# A minibinder against Alr8025

The surface in question on Alr8025, a protein from Nostocales, is mostly helical. It has a patch of aliphatic and aromatic side chains, with polar and charged residues around it and a loop near the N-terminus to one side. The binder is a helical protein of 69 residues. No experimental measurements are involved: every structure and every effect on binding is a computational prediction.

The target's sequence is: MSKNPQGQPNWQPISRLPLIAQMIEQGLSDALTQYQNLQEAQNRPHVLDDYTVGRVIQVFGEEQQFLEIYSEQLTRWKQENLNATQREQIIKLEGLLEQLSTTVASILALTDELKQKTIEKVLDKPDLEIGLDVLLGNLKF

The binder starts as: SESHRERLRDALRALLESIYKVIASDDDEDPDEEIEDLADAFESLLRSLGFDATADFLKSIRAAVFFDR

Predicted complex (target, then binder):
Amino acid sequence: MSKNPQGQPNWQPISRLPLIAQMIEQGLSDALTQYQNLQEAQNRPHVLDDYTVGRVIQVFGEEQQFLEIYSEQLTRWKQENLNATQREQIIKLEGLLEQLSTTVASILALTDELKQKTIEKVLDKPDLEIGLDVLLGNLKF
Amino acid sequence: SESHRERLRDALRALLESIYKVIASDDDEDPDEEIEDLADAFESLLRSLGFDATADFLKSIRAAVFFDR
């Protein structure tokens, strides 16, 4: 957690379980998609640029730190008197968080490898750099 | 374009409304319907975003929930 203006998170009541569950599930779904995209880039490393690599590192580095907040929230809920459905959902979410943690770590490791192979590092020659800059500038959306 | 920006605003509004429904639900209502609506709203929004916008949005939601930002 790079900044924490209050010193502690606002821990959520159990009534927010569906919201936190959806946030964890979408985080995992996004991470799996990005990991697949990065794995495809291993075969074509010149598809990535320095900006994209830097954003991936920042995004998933921050998420990795945030996983501690999700984990502590689930631990706090486990100490409450929960019904059986809530307990089952929390057990499921603990499994998803473990999978998310593994996926984020894999993303960061693969991205560190790929940052040596970005298009900026391949297009060190002047004429390739000039041609690519013109092409990218003319293809703005 | 302005059309793309408008669709993004509409998707975000729908997601925020779905979040408020979940937060406000203290009734006997079937929570599975509200959870399904929330999942649909998330999926719809993320489908319309690229990586940067998705990353910034998810970071903002986390900050809003746990740090009142």

Each candidate makes one or two replacements in the incumbent, the best design so far, and is compared with it. The first incumbent is the starting design, which has no reliably predicted position on the target.

## Helices 2 and 3 and the binder's tail

If the A39→Y/F66→H candidate were made, would it lose grip on the target? Yes, its predicted grip loosens. A small alanine in binder helix 2 becomes a large aromatic residue, while a phenylalanine in helix 3 becomes a more polar histidine. Neither design settles into a dependable pose, so there are no contacts to explain the result or divide the blame. The starting design stays.

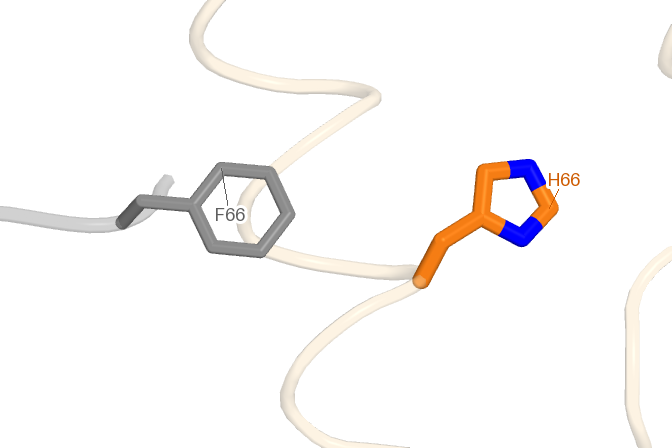
F66→H with the old binder laid onto the new pose and no target residue near enough to draw; close-ups show the old side chain in gray, the new one in orange and target residues in blue. Each close-up shows one of several predicted models, with close polar atoms joined by dashes; some don't hold up in repeat predictions, and the text doesn't count them.

How does D68→R alter the interaction between binder and target? The computed interaction is diminished. The replacement turns a negative charge positive in the binder's C-terminal tail. The binder's placement is uncertain both before and after, so the loss cannot be traced to any target residue, and the aspartate is kept.

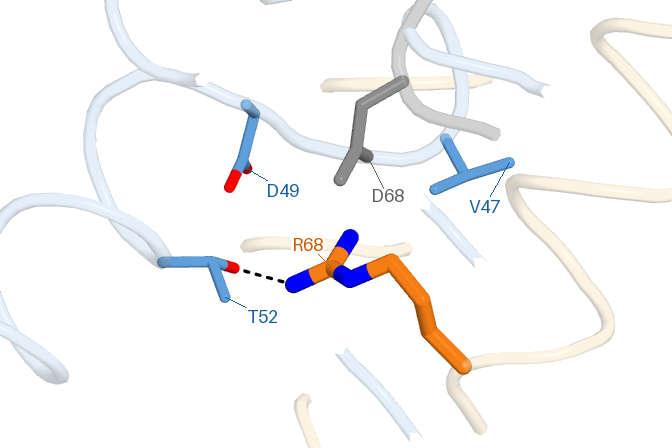
D68→R near target V47, D49 and T52, with the old binder laid onto the new pose.

Which direction does binding move with L46→V? Sharply upward, in the prediction. With leucine at this position in helix 2, the binder has no settled pose; with valine it has one, and V46 rests against target Q26. Valine is still hydrophobic but one carbon shorter, so it may let the helix lie against the glutamine where leucine would crowd it. That is an inference, since there is no trustworthy earlier pose for comparison. This candidate becomes the incumbent.

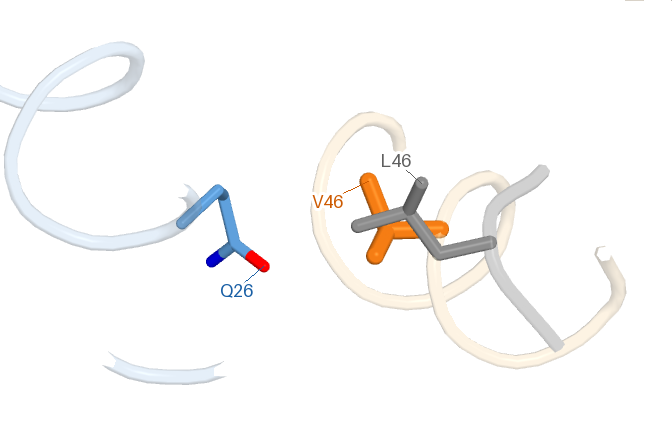
L46→V beside target Q26.

## The helical face of the binder

Does T54→L enhance binding? No, it reduces predicted binding. In binder helix 3, threonine and leucine both lie against target D30, but leucine has no hydroxyl and may be a less suitable neighbour for a carboxylate. Elsewhere, binder L38 picks up target L19 while binder F42 loses target M23. The exchange appears not to pay, and T54 remains.

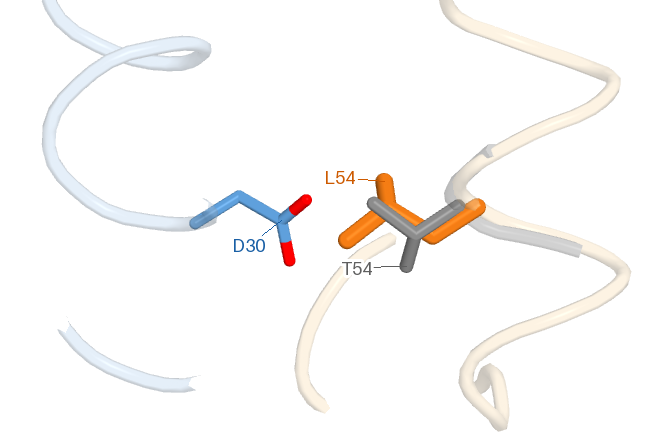
T54→L beside target D30.

Is the L38→W candidate a poorer binder than the incumbent? Yes, it is predicted to be far poorer. Binder L38, in helix 2, has no lasting contact with the target, yet with tryptophan there the whole pose becomes uncertain. The large ring may disturb the packing of the binder's own helices or obstruct the target's approach. A residue that makes no contact is not necessarily free to change.

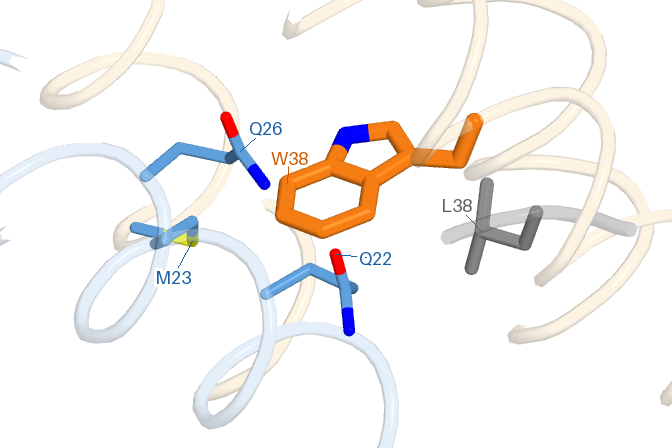
L38→W with target Q22, M23 and Q26, the candidate laid onto the earlier design's pose.

Would R62→W cost the binder its grip? Yes, the modelled grip loosens greatly. Binder R62, in helix 3, lies against target F66, and tryptophan extends that to target M23, I69 and Y70. Binder K59 also gains target E62 and F66, and binder D68 forms a hydrogen bond to target N10.

However, binder F42 loses target M23, binder D52 loses target Y51, and binder T54 loses target D30. The rigid ring seems to fit its hydrophobic surroundings at the expense of the rest of the interface. Arginine stays.

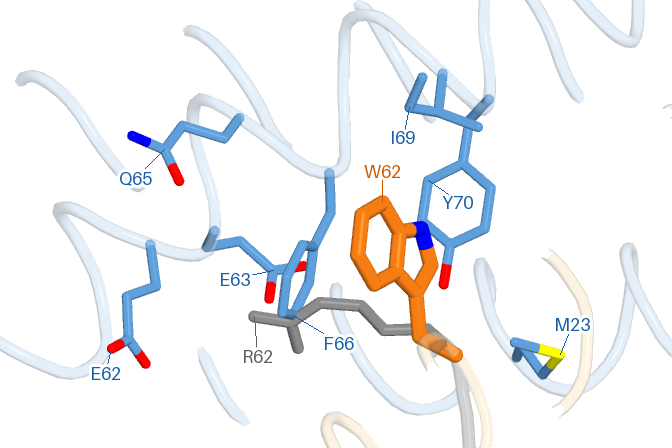
R62→W among target M23, E62, E63, F66, I69 and Y70.

## Helix 3 and the loop after helix 1

What does P31→F/F67→Y do to the interaction? It is predicted to diminish it. Binder position 31, in the loop, has no steady hold on the target as either residue. Binder F67, at the end of helix 3, sits against target P9, F66 and I69; tyrosine keeps P9 and F66 but gives up I69, and binder F42 parts from target M23. A hydroxyl may suit this nonpolar spot poorly, though removing the proline could equally be responsible. The pair is dropped.

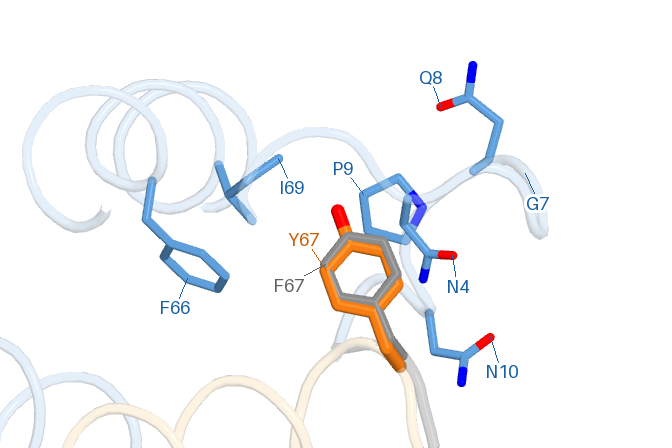
F67→Y with target N4, P9, N10, F66 and I69.

Which way does binding go with L58→Q/I61→T? Steeply downward, by computation. In the incumbent's helix 3, L58 only grazes target Q26, G27 and D30, while I61 presses against target M23. Both become polar, and no reliable pose survives. Losing a hydrophobic partner for the methionine is a plausible cause, as is weakening the binder's core, but the replacements cannot be judged separately.

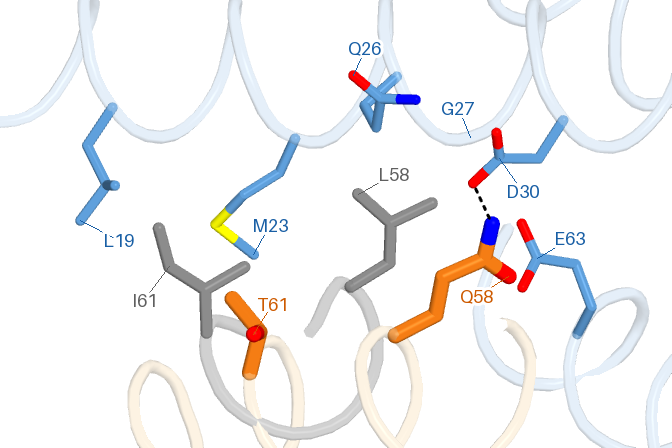
L58→Q/I61→T with target L19, M23, Q26, G27, D30 and E63.

Does I61→T/A63→N improve binding? No, predicted binding falls a long way. Binder I61 again gives way to a smaller, more polar residue opposite target M23, this time alongside a change at A63, which makes no consistent target contact. The pose is again uncertain. The shared threonine is a natural suspect, but it is never tried alone, and asparagine also supports a helix less well than alanine.

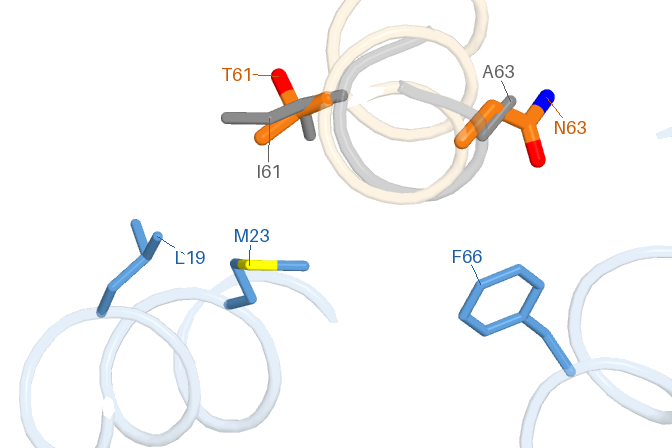
I61→T/A63→N with target L19, M23 and F66.

Does T54→L/F67→Y make a poorer binder than the incumbent? Yes, a much poorer one in the model. The incumbent holds T54 against target D30 and F67 against target P9, F66 and I69, whereas the candidate has no dependable placement. T54→L alone is a milder setback that preserves a pose, so the tyrosine appears to add to the damage in this combination. The incumbent still carries only L46→V.

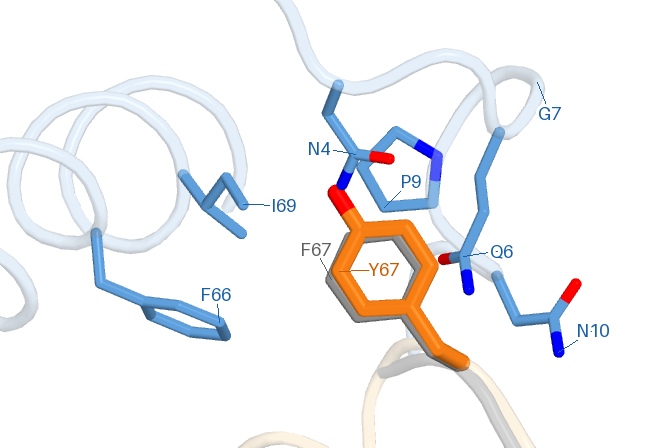
F67→Y with target N4, P9, N10, F66 and I69.

## Helix 1, its loop and the end of helix 3

If V22→I/A64→L were made, would the binder lose grip? No, its predicted grip tightens greatly. Neither V22 in helix 1 nor A64 in helix 3 has a steady target contact beforehand. Afterwards the pose shifts, and binder I22 makes a backbone hydrogen bond with target R16, while L64 still has no regular partner on the target. Binder E36 and A39 come to rest on target P18, and binder E43 on target Q22. Binder F51 lets go of target R55, and binder T54 of target D30.

Both replacements add hydrophobic bulk, which may adjust how the binder's helices sit together and bring helix 2 onto the proline. Neither can be credited alone. Both join L46→V in the new incumbent.

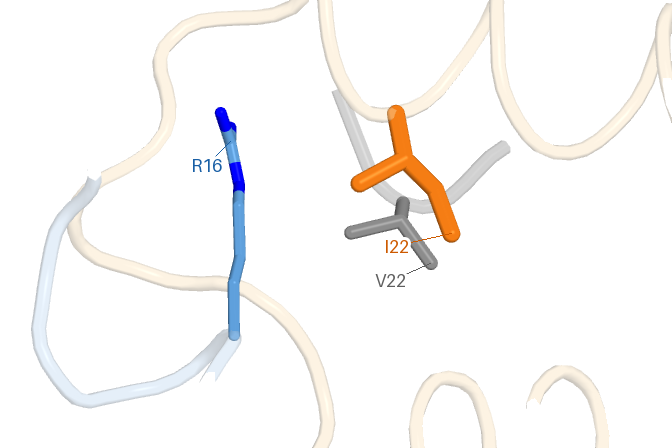
V22→I beside target R16, with the old binder laid onto the new pose.

How does D27→V change the interaction? The predicted interaction is greatly diminished. Aspartate and valine alike only brush target S15 and R16 from the binder's loop. Binder F51 regains target R55, but binder I19 loses target L19, binder I23 loses target R16, and binder E36 loses target P18. The aspartate may help by offering negative charge near the arginine or by shaping the loop, and it is retained.

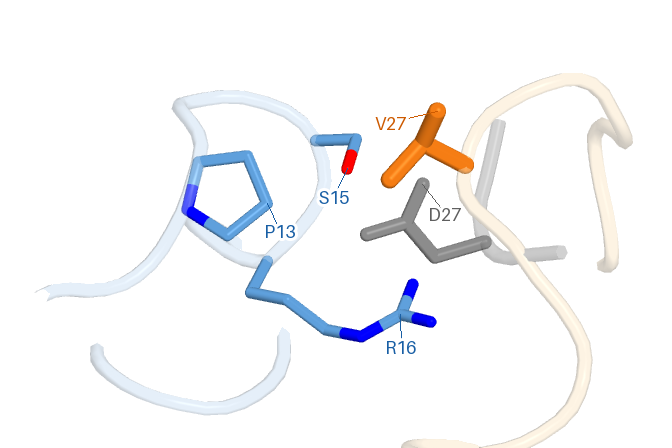
D27→V near target P13, S15 and R16, with the old binder laid onto the new pose.

Where does binding move with R62→F? Far downward, according to the model. In this incumbent, binder R62 already lies along target M23, F66 and Y70, and phenylalanine adds I69. The pose shifts: binder I23 and S25 form backbone hydrogen bonds with target R16 and binder F51 meets target R55, but I23 no longer packs against R16, and binder E36 and A39 leave target P18.

As with tryptophan, a local gain comes with distant losses. Arginine's flexible chain probably covers this patch without displacing the rest of the binder.

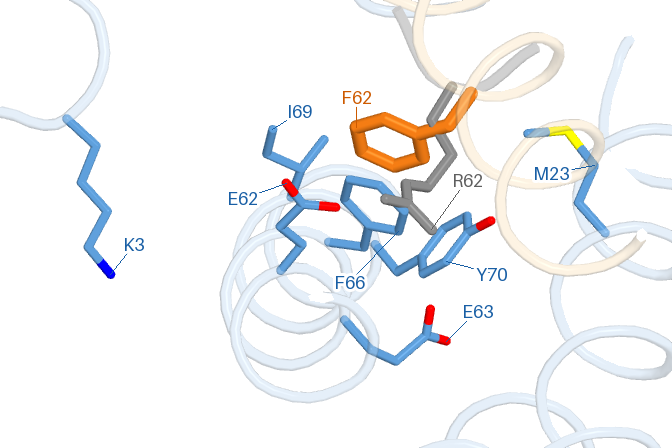
R62→F among target M23, E62, E63, F66, I69 and Y70.

Does P31→F strengthen binding? No, computed binding drops sharply. Neither side chain makes a steady target contact, but the pose moves. Binder I22 loses its hydrogen bond to target R16, and binder I35 and E36 leave target P18, while binder F51 and L58 gain target R55 and D30, respectively. Proline restricts the backbone, so it may hold the loop in a shape that positions the start of helix 2. It stays.

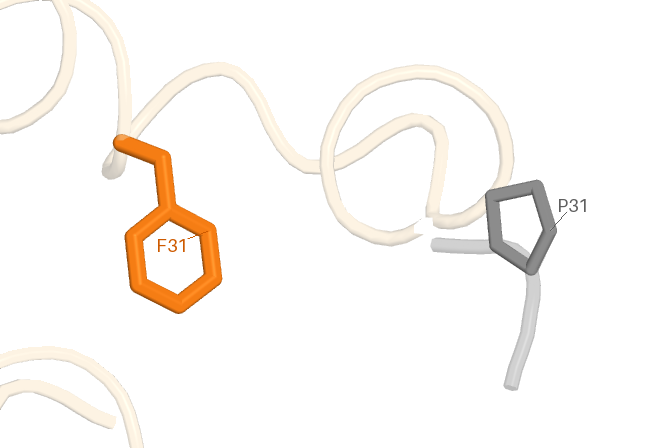
P31→F with the old binder laid onto the new pose and no target residue near enough to draw.

Is R62→F/F67→Y a poorer binder than the incumbent? Yes, the prediction is far poorer. Binder F62 again adds target I69, while binder Y67 keeps target P9 and I69 but trades target F66 for K3. Binder I23 and S25 form backbone hydrogen bonds with target R16, though I23 stops packing on it. Binder E36 and A39 leave target P18, with A39 moving to target Q22. This resembles R62→F alone, so the tyrosine offers no rescue, and its own cost is unclear.

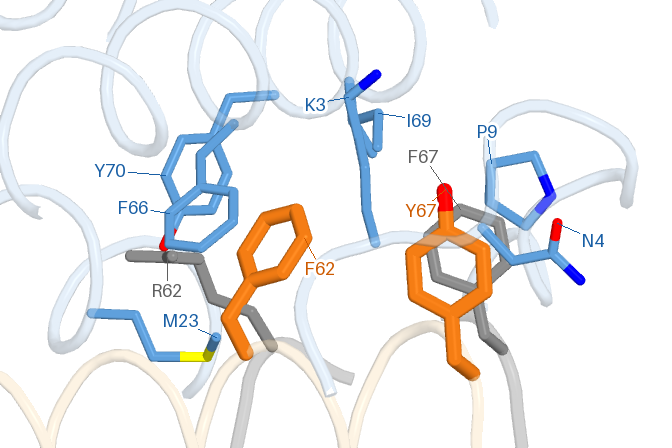
R62→F/F67→Y with target K3, N4, P9, M23, F66, I69 and Y70.

Would P31→F/F67→Y loosen the grip of the present incumbent? Yes, the expected grip is much looser. Binder F31 now just reaches target R16, and binder Y67 keeps target P9 and F66 while exchanging I69 for N4. Binder I35 gains target L19, and binder I23 and S25 make backbone hydrogen bonds to R16. Once more, I23 loses its packing there, and binder E36 and A39 lose target P18. P31→F is a large setback by itself, so the tyrosine need not be the cause. The incumbent stands.

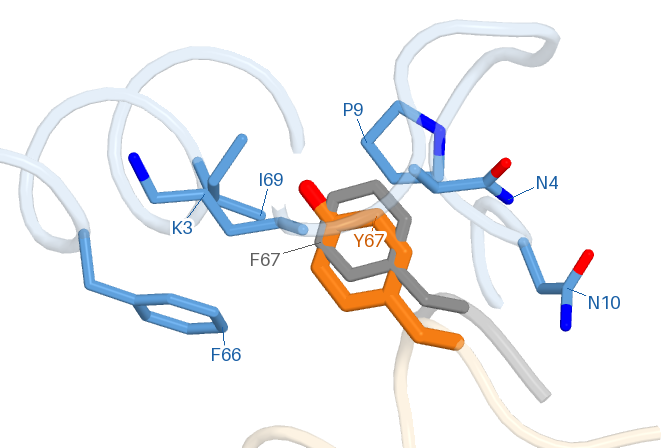
F67→Y with target K3, N4, P9, N10, F66 and I69.

## The whole interface

The best design carries V22→I/L46→V/A64→L. It has a confidently modelled interface and is predicted to bind far better than the start.

Its sequence is: SESHRERLRDALRALLESIYKIIASDDDEDPDEEIEDLADAFESLVRSLGFDATADFLKSIRALVFFDR

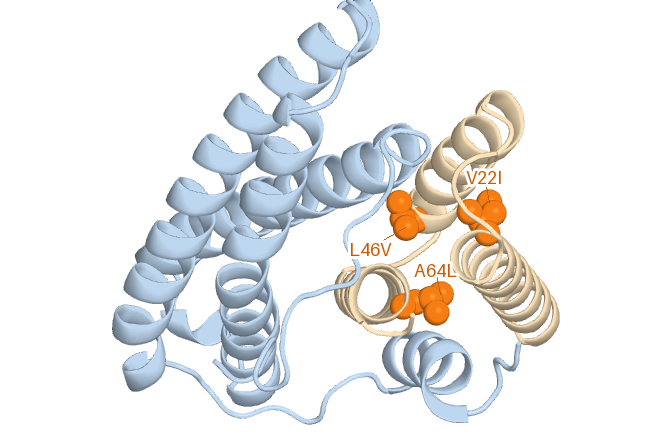
The final complex, with the target in pale blue, the binder in pale orange and side chains that differ from the start as orange spheres.

The predictions favor hydrophobic cover for target M23, supplied by binder F42, L58, I61 and V65, with compact V46 against target Q26. They keep aromatic binder F66 and F67 on the patch around target P9, F66 and I69, and flexible R62 alongside. At the edges, complementary charges pair binder D30 with target R16, binder D52 and D56 with target R55, and binder K59 with target E62. Many of these roles are read from the modelled structure rather than from individual replacements.

The predictions also favor binder I22 and I23 at target R16, with I35, E36 and A39 seated on target P18; every later candidate loses some of that seating and fares far worse. They argue against aromatic rings at binder positions 31, 38 and 62, valine at 27 and leucine at 54. Polar residues at 58 and 61 and tyrosine at 67 look unpromising too, though they are seen only in pairs. Above all, the predictions favor a binder that stays seated across the whole surface over one that gains contacts at a single spot.